Scientist: The target is a clan AA aspartic protease from the TACK group of archaea, possibly just one domain of it.

Its sequence is: MGVRVKIKVNMLNKEIETIALANSGFETDTPQLLVPKNFLVLNEINLDNLGKPVIMEYDTAGGSIAMYVYPRSCRVRVVEPDTVSREVIVDLVISPIEREVVMSDALIEELGIILLSPRKGLWRFVNDPVDKIRESYKPTYW

The starting design, a 73-residue minibinder, is: MKLGEKETYEFIDEDGNDVTMTIDAIEAEDPKTKEPWVAIFIYIKYKKTGKAEFHLFPMKLKTFNKLVKALNQ

Folding the sequences together gives this model.
Amino acid sequence: MGVRVKIKVNMLNKEIETIALANSGFETDTPQLLVPKNFLVLNEINLDNLGKPVIMEYDTAGGSIAMYVYPRSCRVRVVEPDTVSREVIVDLVISPIEREVVMSDALIEELGIILLSPRKGLWRFVNDPVDKIRESYKPTYW
Amino acid sequence: MKLGEKETYEFIDEDGNDVTMTIDAIEAEDPKTKEPWVAIFIYIKYKKTGKAEFHLFPMKLKTFNKLVKALNQ
């Protein structure tokens, strides 16, 4: 289980809606959105439009892996039936192994997400009334 | 193929599929060490099924140059 929220990802000339995992264990210095290869394929994302990439190393269960990162290449907001979050500029990270879109801890914080119970999939916005409880979406696999 | 330019190839595979393959070498830099990297990017489209594949293989530029040298021998 875990907390999954609906997001809109805005990049040059495209806006994509998907479900993203809020993974507080994915620790980053800047807000990062990790995307599967198939996310790029199925949404017809042209890497030429994302600017110049950098290479960064990420720790995985199987060891350290180098991934291409497109710094500050898209904007992300959380969407809910009653409200939307602020928009956050993110680095786009291309994962060869993940099947879900994953939000880093810095991104979770910047989007104003408070994880109430990751086990039960419960969360709220920082600006929600303190007794507000929002529920996780089902995962989307790419 | 020139570095930084995409190359597109069309061919018939062993199963008889019309295949379009786009190959690119996408340069990147390690922001801490300034070491150059390149990723071999391969995009494959199967005309009969409409399916597509996406492959990105990052490596250090020096590794890439060793590979190219080995293949030209």

Where does it sit?

Colleague: Along target strand residues V54, I55 and M56, across nearby Y68, and against a helix carrying K37 and V41. Target loops add D48 and P53. Every structure and binding outcome here comes from computation, not measurement.

Scientist: Each round is compared with the parent, the best design so far, and substitutions are always in the binder. How would K6L change the interaction?

Colleague: It is predicted to weaken it greatly. K6, in a binder loop, forms a salt bridge with target D48. Leucine has no charge to offer, which may be why the variant cannot be placed reliably on the target.

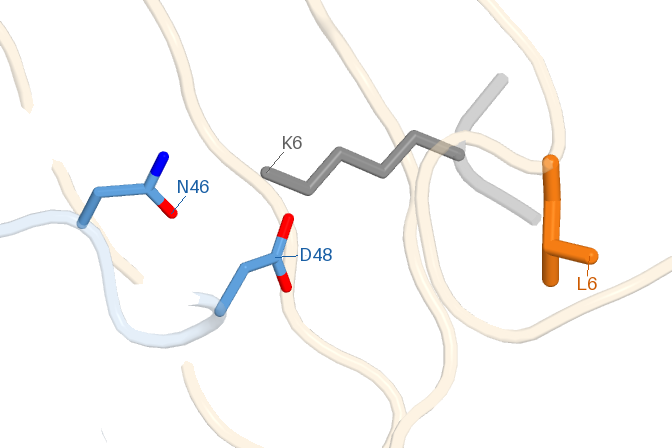
K6L is overlaid on the parent's pose, with the old side chain gray, the new one orange, and target N46 and D48 blue. In every panel, a dashed line is a polar contact in that particular model; only those that persist from model to model count as bonds in the text.

Scientist: Is P31A predicted to improve on the parent?

Colleague: Yes, and it becomes the new parent. The loop proline rested against target V54. Alanine touches both V54 and M56 and makes a backbone hydrogen bond with target I55, plausibly because it has the amide hydrogen that proline lacks. Elsewhere, target Y68 trades contact with binder I26 for I40 and F41.

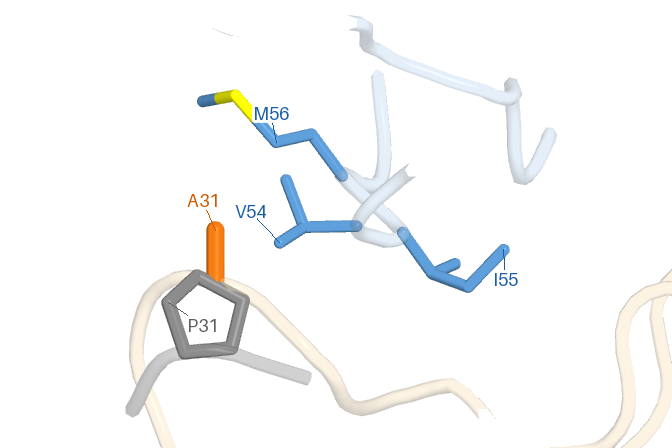
P31A is shown with target V54, I55 and M56.

Scientist: Will the target be bound less tightly after D30E/P58E?

Colleague: Yes, far less tightly in the prediction, with no dependable pose. Binder D30, in strand 2, lay near the like-charged target E57, and glutamate keeps that charge. P58, in strand 4, lay against target A66 and Y68, where a charge could be costly to bury. Either substitution might be responsible.

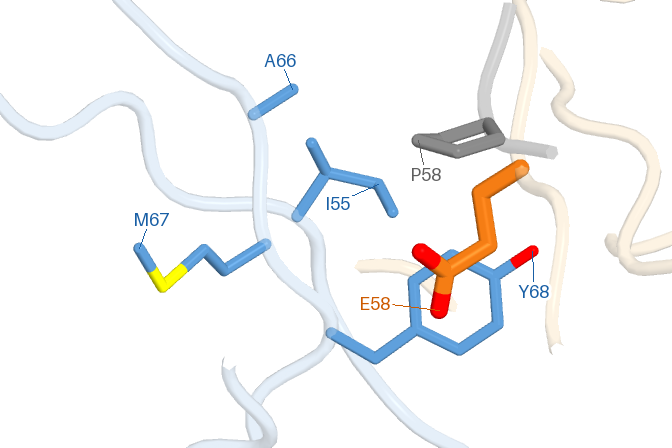
P58E is overlaid on the parent's pose near target I55, A66, M67 and Y68.

Scientist: What is the expected effect of K6E?

Colleague: It is expected to diminish binding. The salt bridge to target D48 disappears, and the glutamate finds no lasting contact. Together with the leucine result, this suggests that the positive charge matters here.

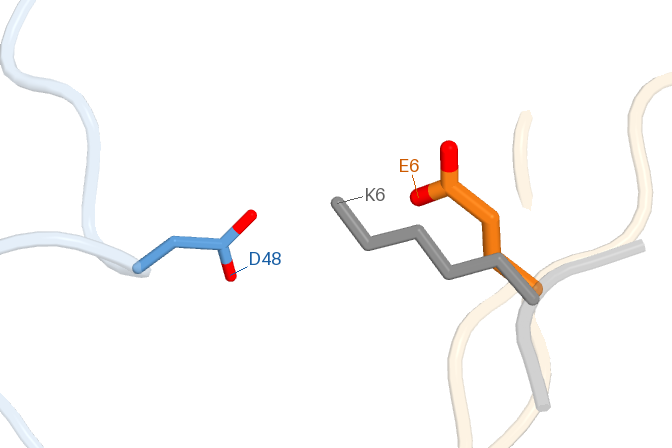
K6E is shown with target D48.

Scientist: Would F54L disrupt binding?

Colleague: No, it enhances predicted binding and is carried forward. This strand 4 residue faces the target helix. Leucine keeps the hydrogen bond from its backbone to target K37 but gives up phenylalanine's packing against V41 and L47. A smaller side chain may fit more comfortably, though the contacts alone do not explain the gain.

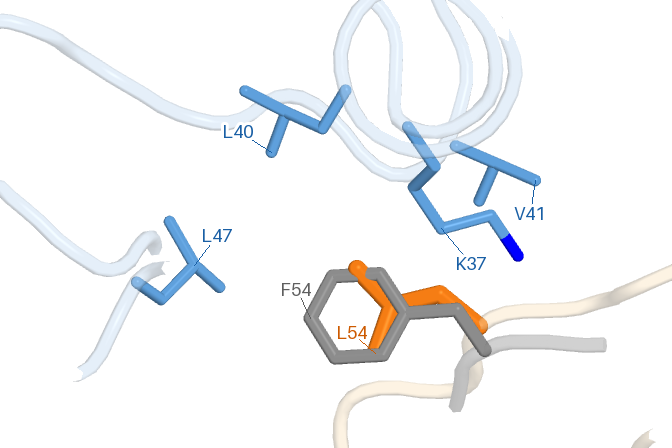
F54L is shown with target K37, L40, V41 and L47.

Scientist: How does W37M/F57V fare against the parent?

Colleague: It fares better in the prediction, and both substitutions join the parent. In strand 3, tryptophan touched target I55 and A66, while the slimmer methionine touches only I55. In strand 4, position 57 keeps its backbone hydrogen bond to target Y68. Binder A28 now meets target P53, binder L54 settles against K37 and V41, and binder D30 is no longer near E57. The interface may be seating better, but neither substitution can take the credit alone.

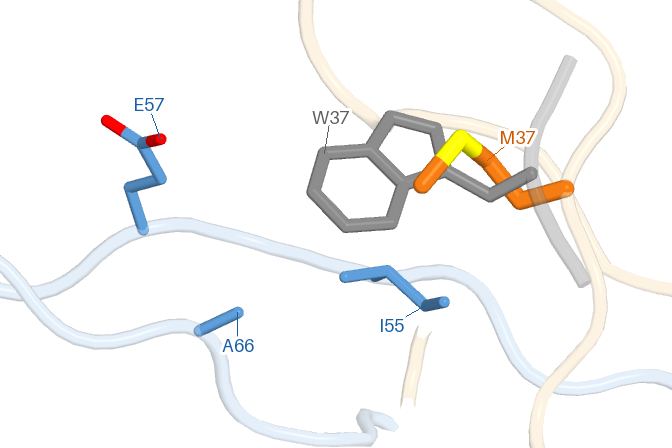
W37M is shown with target I55, E57 and A66.

Scientist: How would E27D change the interaction?

Colleague: It likely wouldn't change predicted binding, so the parent keeps E27. Either acid at this strand 2 position forms a salt bridge with target K52, which seems to tolerate the shorter reach.

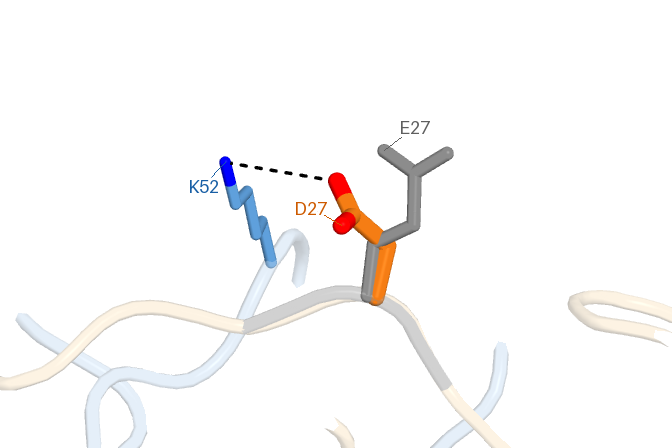
E27D is shown with target K52.

Scientist: Is P58W predicted to be an improvement?

Colleague: No, a step backward. Tryptophan keeps proline's contacts with target I55 and Y68 and adds A66, while binder E29 picks up contacts with target K52, P53 and V54. Those gains do not explain the decline. Perhaps the large ring shifts the binder into a less favorable position.

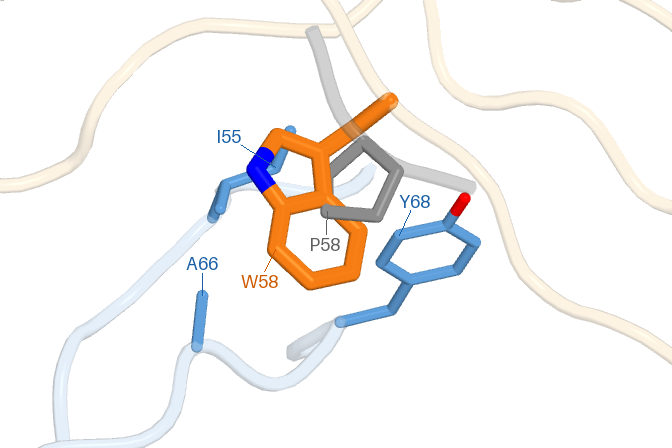
P58W is shown with target I55, A66 and Y68.

Scientist: Will the target be held less tightly after A31S/Y43F?

Colleague: Yes, less tightly, as modelled. Serine keeps the backbone pairing with target I55 and the contact with M56, and adds a hydrogen bond to the I55 backbone, but loses V54. In strand 3, phenylalanine reaches target V41, whereas tyrosine had no consistent partner. Losing nonpolar contact with V54 could matter, but the two effects cannot be separated.

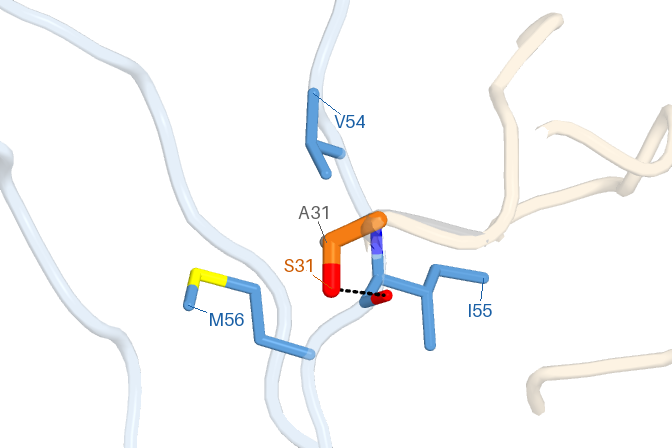
A31S is shown with target V54, I55 and M56.

Scientist: What should L54F do to binding?

Colleague: It is expected to diminish it sharply. The restored phenylalanine has the same backbone hydrogen bond to target K37 and the same packing partners, K37 and V41, so the contacts give no reason. Still, leucine is now favored over phenylalanine in two different backgrounds.

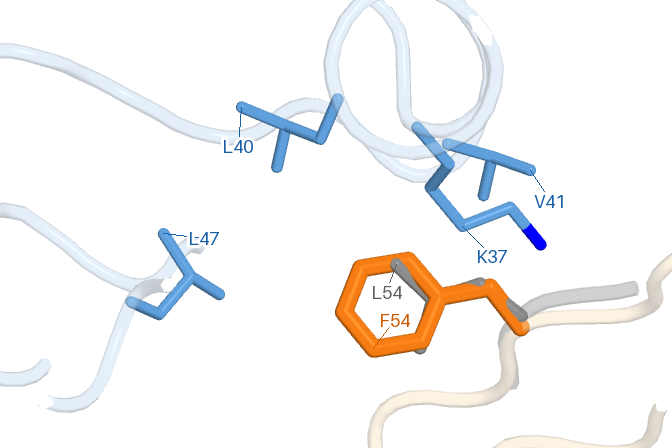
L54F is shown with target K37, L40, V41 and L47.

Scientist: Would I26W disrupt binding?

Colleague: Yes, severely, according to the prediction. The isoleucine in strand 2 lies against target P53. Tryptophan keeps that contact and extends to target D48, the salt-bridge partner of binder K6. A bulky ring may crowd that acid or shield it from water.

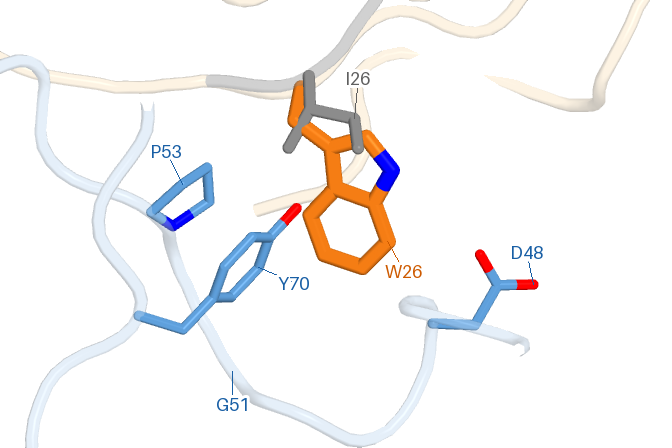
I26W is shown with target D48, G51, P53 and Y70.

Scientist: How does L56Y compare with the parent?

Colleague: Its predicted binding is far worse. The leucine in strand 4 nestles against target Y68 and P96. Tyrosine retains both and adds a hydrogen bond to the backbone of target I94. That bond apparently fails to pay for fitting a larger, more polar group into this largely nonpolar patch.

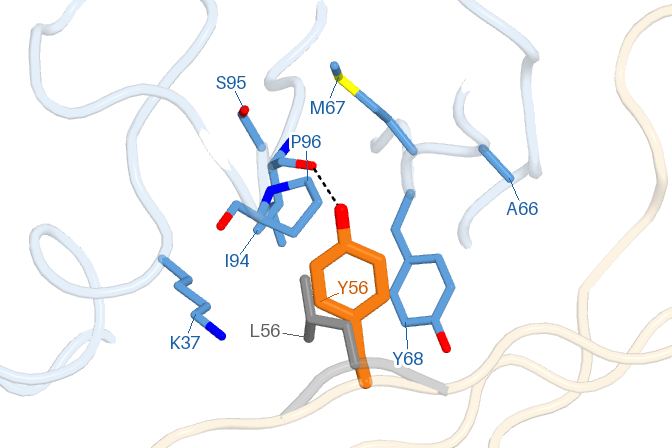
L56Y is shown with target residues including Y68, I94 and P96.

Scientist: And how would L56V change the interaction?

Colleague: It would greatly weaken the modelled interaction. Valine still touches target Y68 but no longer reaches P96. Y68 also loses its hydrogen bonds to the backbones of binder I40 and V57, and its packing with F41. Leucine's length and shape may support that whole arrangement.

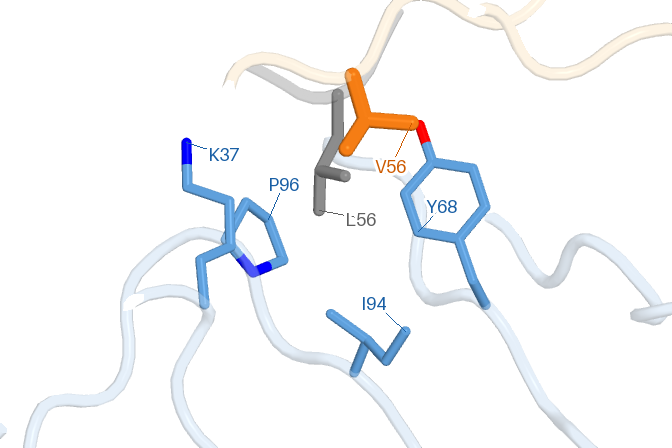
L56V is shown with target K37, Y68, I94 and P96.

Scientist: Does A39E/I40F improve on the parent?

Colleague: No, it is a large predicted step backward, leaving the binder without a reliable placement. Both strand 3 residues engaged target Y68, A39 by packing and I40 through its backbone. A charge against the ring or extra bulk next door could each spoil the fit, and this pair cannot tell us which.

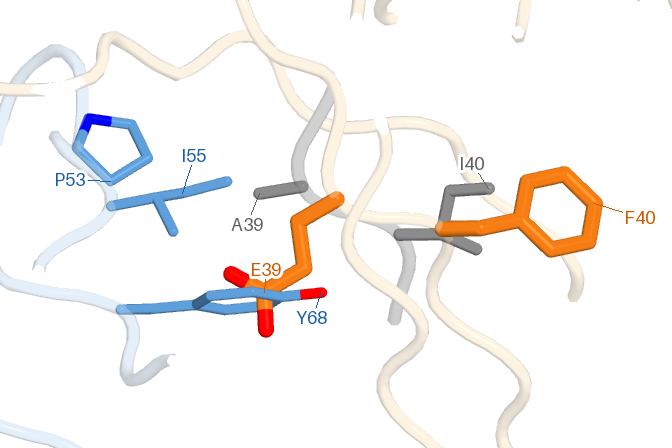
A39E/I40F is overlaid on the parent's pose near target P53, I55 and Y68.

Scientist: Will binding be looser after A52S/L56Y?

Colleague: Yes, it is computed to be much looser. Position 52, in strand 4, only grazes target V41 as either alanine or serine. Tyrosine 56 keeps target Y68 and P96, and both packs against I94 and bonds to its backbone. Since L56Y alone does so poorly, it is the likely cause, and serine offers no rescue.

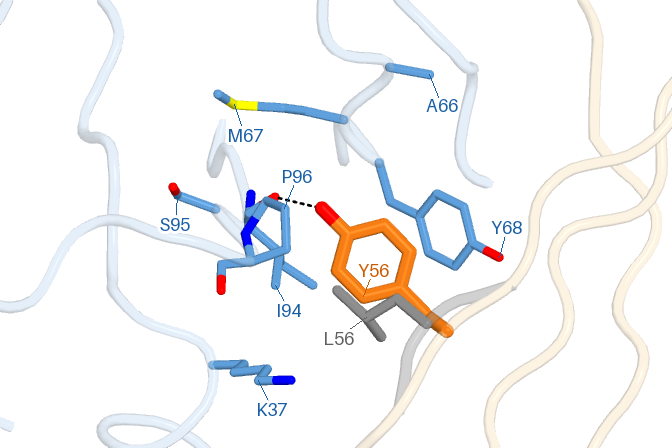
L56Y, from A52S/L56Y, is shown with target residues including Y68, I94 and P96.

Scientist: What is the expected effect of K6R?

Colleague: Essentially none is expected, and the parent keeps lysine. Arginine preserves the salt bridge with target D48. Both positive residues serve, while leucine and glutamate do not, which points to charge as the requirement.

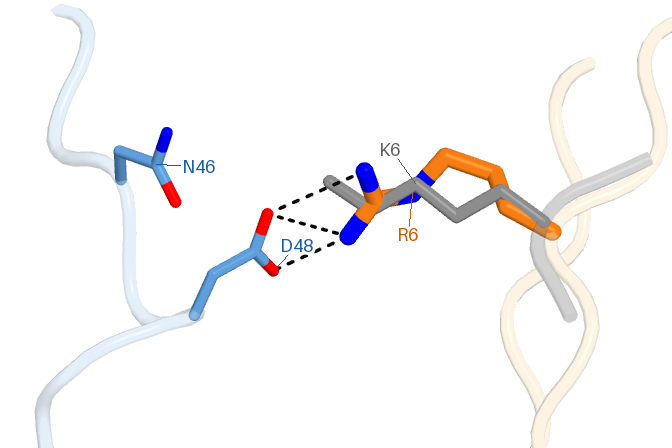
K6R is shown with target N46 and D48.

Scientist: Would A28D disrupt binding?

Colleague: Yes, predicted binding is badly disrupted, and no trustworthy pose emerges. The alanine in strand 2 tucks against target P53 and I55. Aspartate would probably have to shed water there, with only nonpolar side chains as partners.

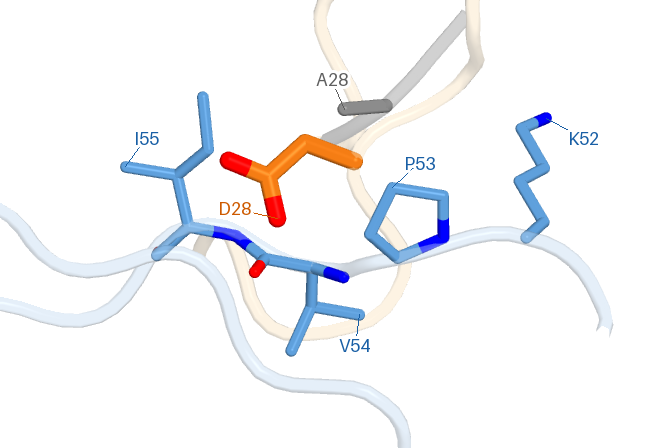
A28D is overlaid on the parent's pose near target K52, P53, V54 and I55.

Scientist: How does V38F fare?

Colleague: Worse than the parent, by prediction. Valine and phenylalanine at this strand 3 position both make only glancing contact with target I55, so the interface offers no explanation. The larger ring may disturb the binder's own packing.

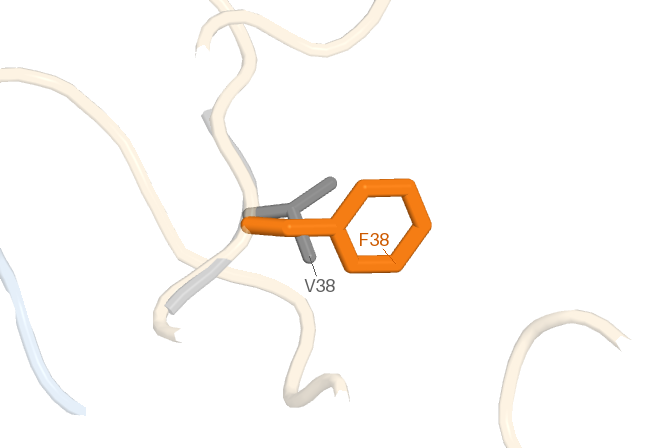
V38F is shown with no target residue near enough to draw.

Scientist: How would V38H change the interaction?

Colleague: It is predicted to weaken it greatly. Histidine, like valine, scarcely reaches target I55, so again the effect looks indirect. Valine suits a strand well, and a ring that is both larger and more polar may support the binder's sheet poorly.

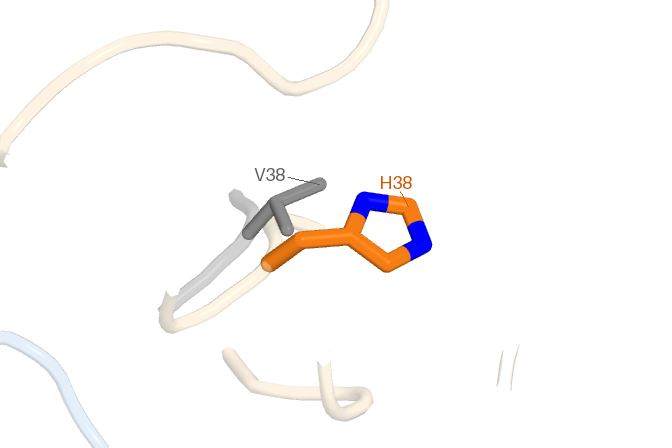
V38H is shown with no target residue within drawing distance.

Scientist: Which design ranks best overall?

Colleague: The one carrying P31A/W37M/F54L/F57V. Its predicted binding is far better than the starting design's, and its interface is modelled with confidence.

Its sequence is: MKLGEKETYEFIDEDGNDVTMTIDAIEAEDAKTKEPMVAIFIYIKYKKTGKAELHLVPMKLKTFNKLVKALNQ

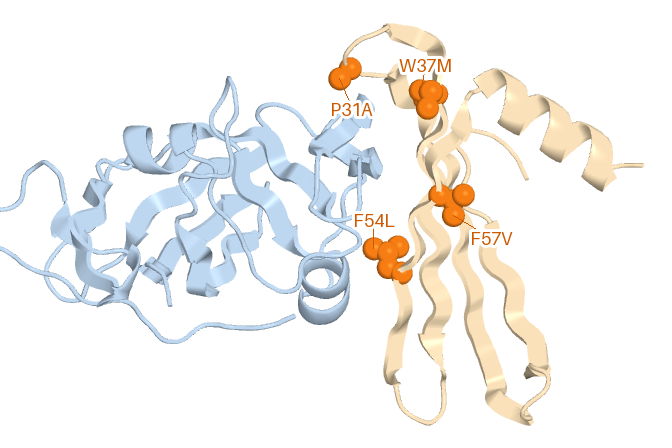
The whole final complex is shown with the target pale blue, the binder pale orange, and side chains that differ from the start as orange spheres.

Scientist: So what does this target want from a binder?

Colleague: The predictions favor backbone pairing with target I55, made by binder E29 and A31, with small nonpolar side chains at 28 and 31. They also favor a close fit around target Y68, which receives hydrogen bonds from the backbones of binder I40 and V57 and packing from A39, F41, L56 and P58. Leucine is the best residue tried at both 54 and 56, while M37 and V57 are favored as a pair. Binder position 6 should be positive to meet target D48, and either acid at 27 serves target K52.

The predictions argue against aromatic replacements at binder positions 26, 54, 56 and 58, even when they add contacts, and against shortening 56 to valine. They disfavor an acid at 28, and possibly at 39 and 58, where acids appear only alongside other substitutions. They also favor keeping valine at 38, although it hardly touches the target.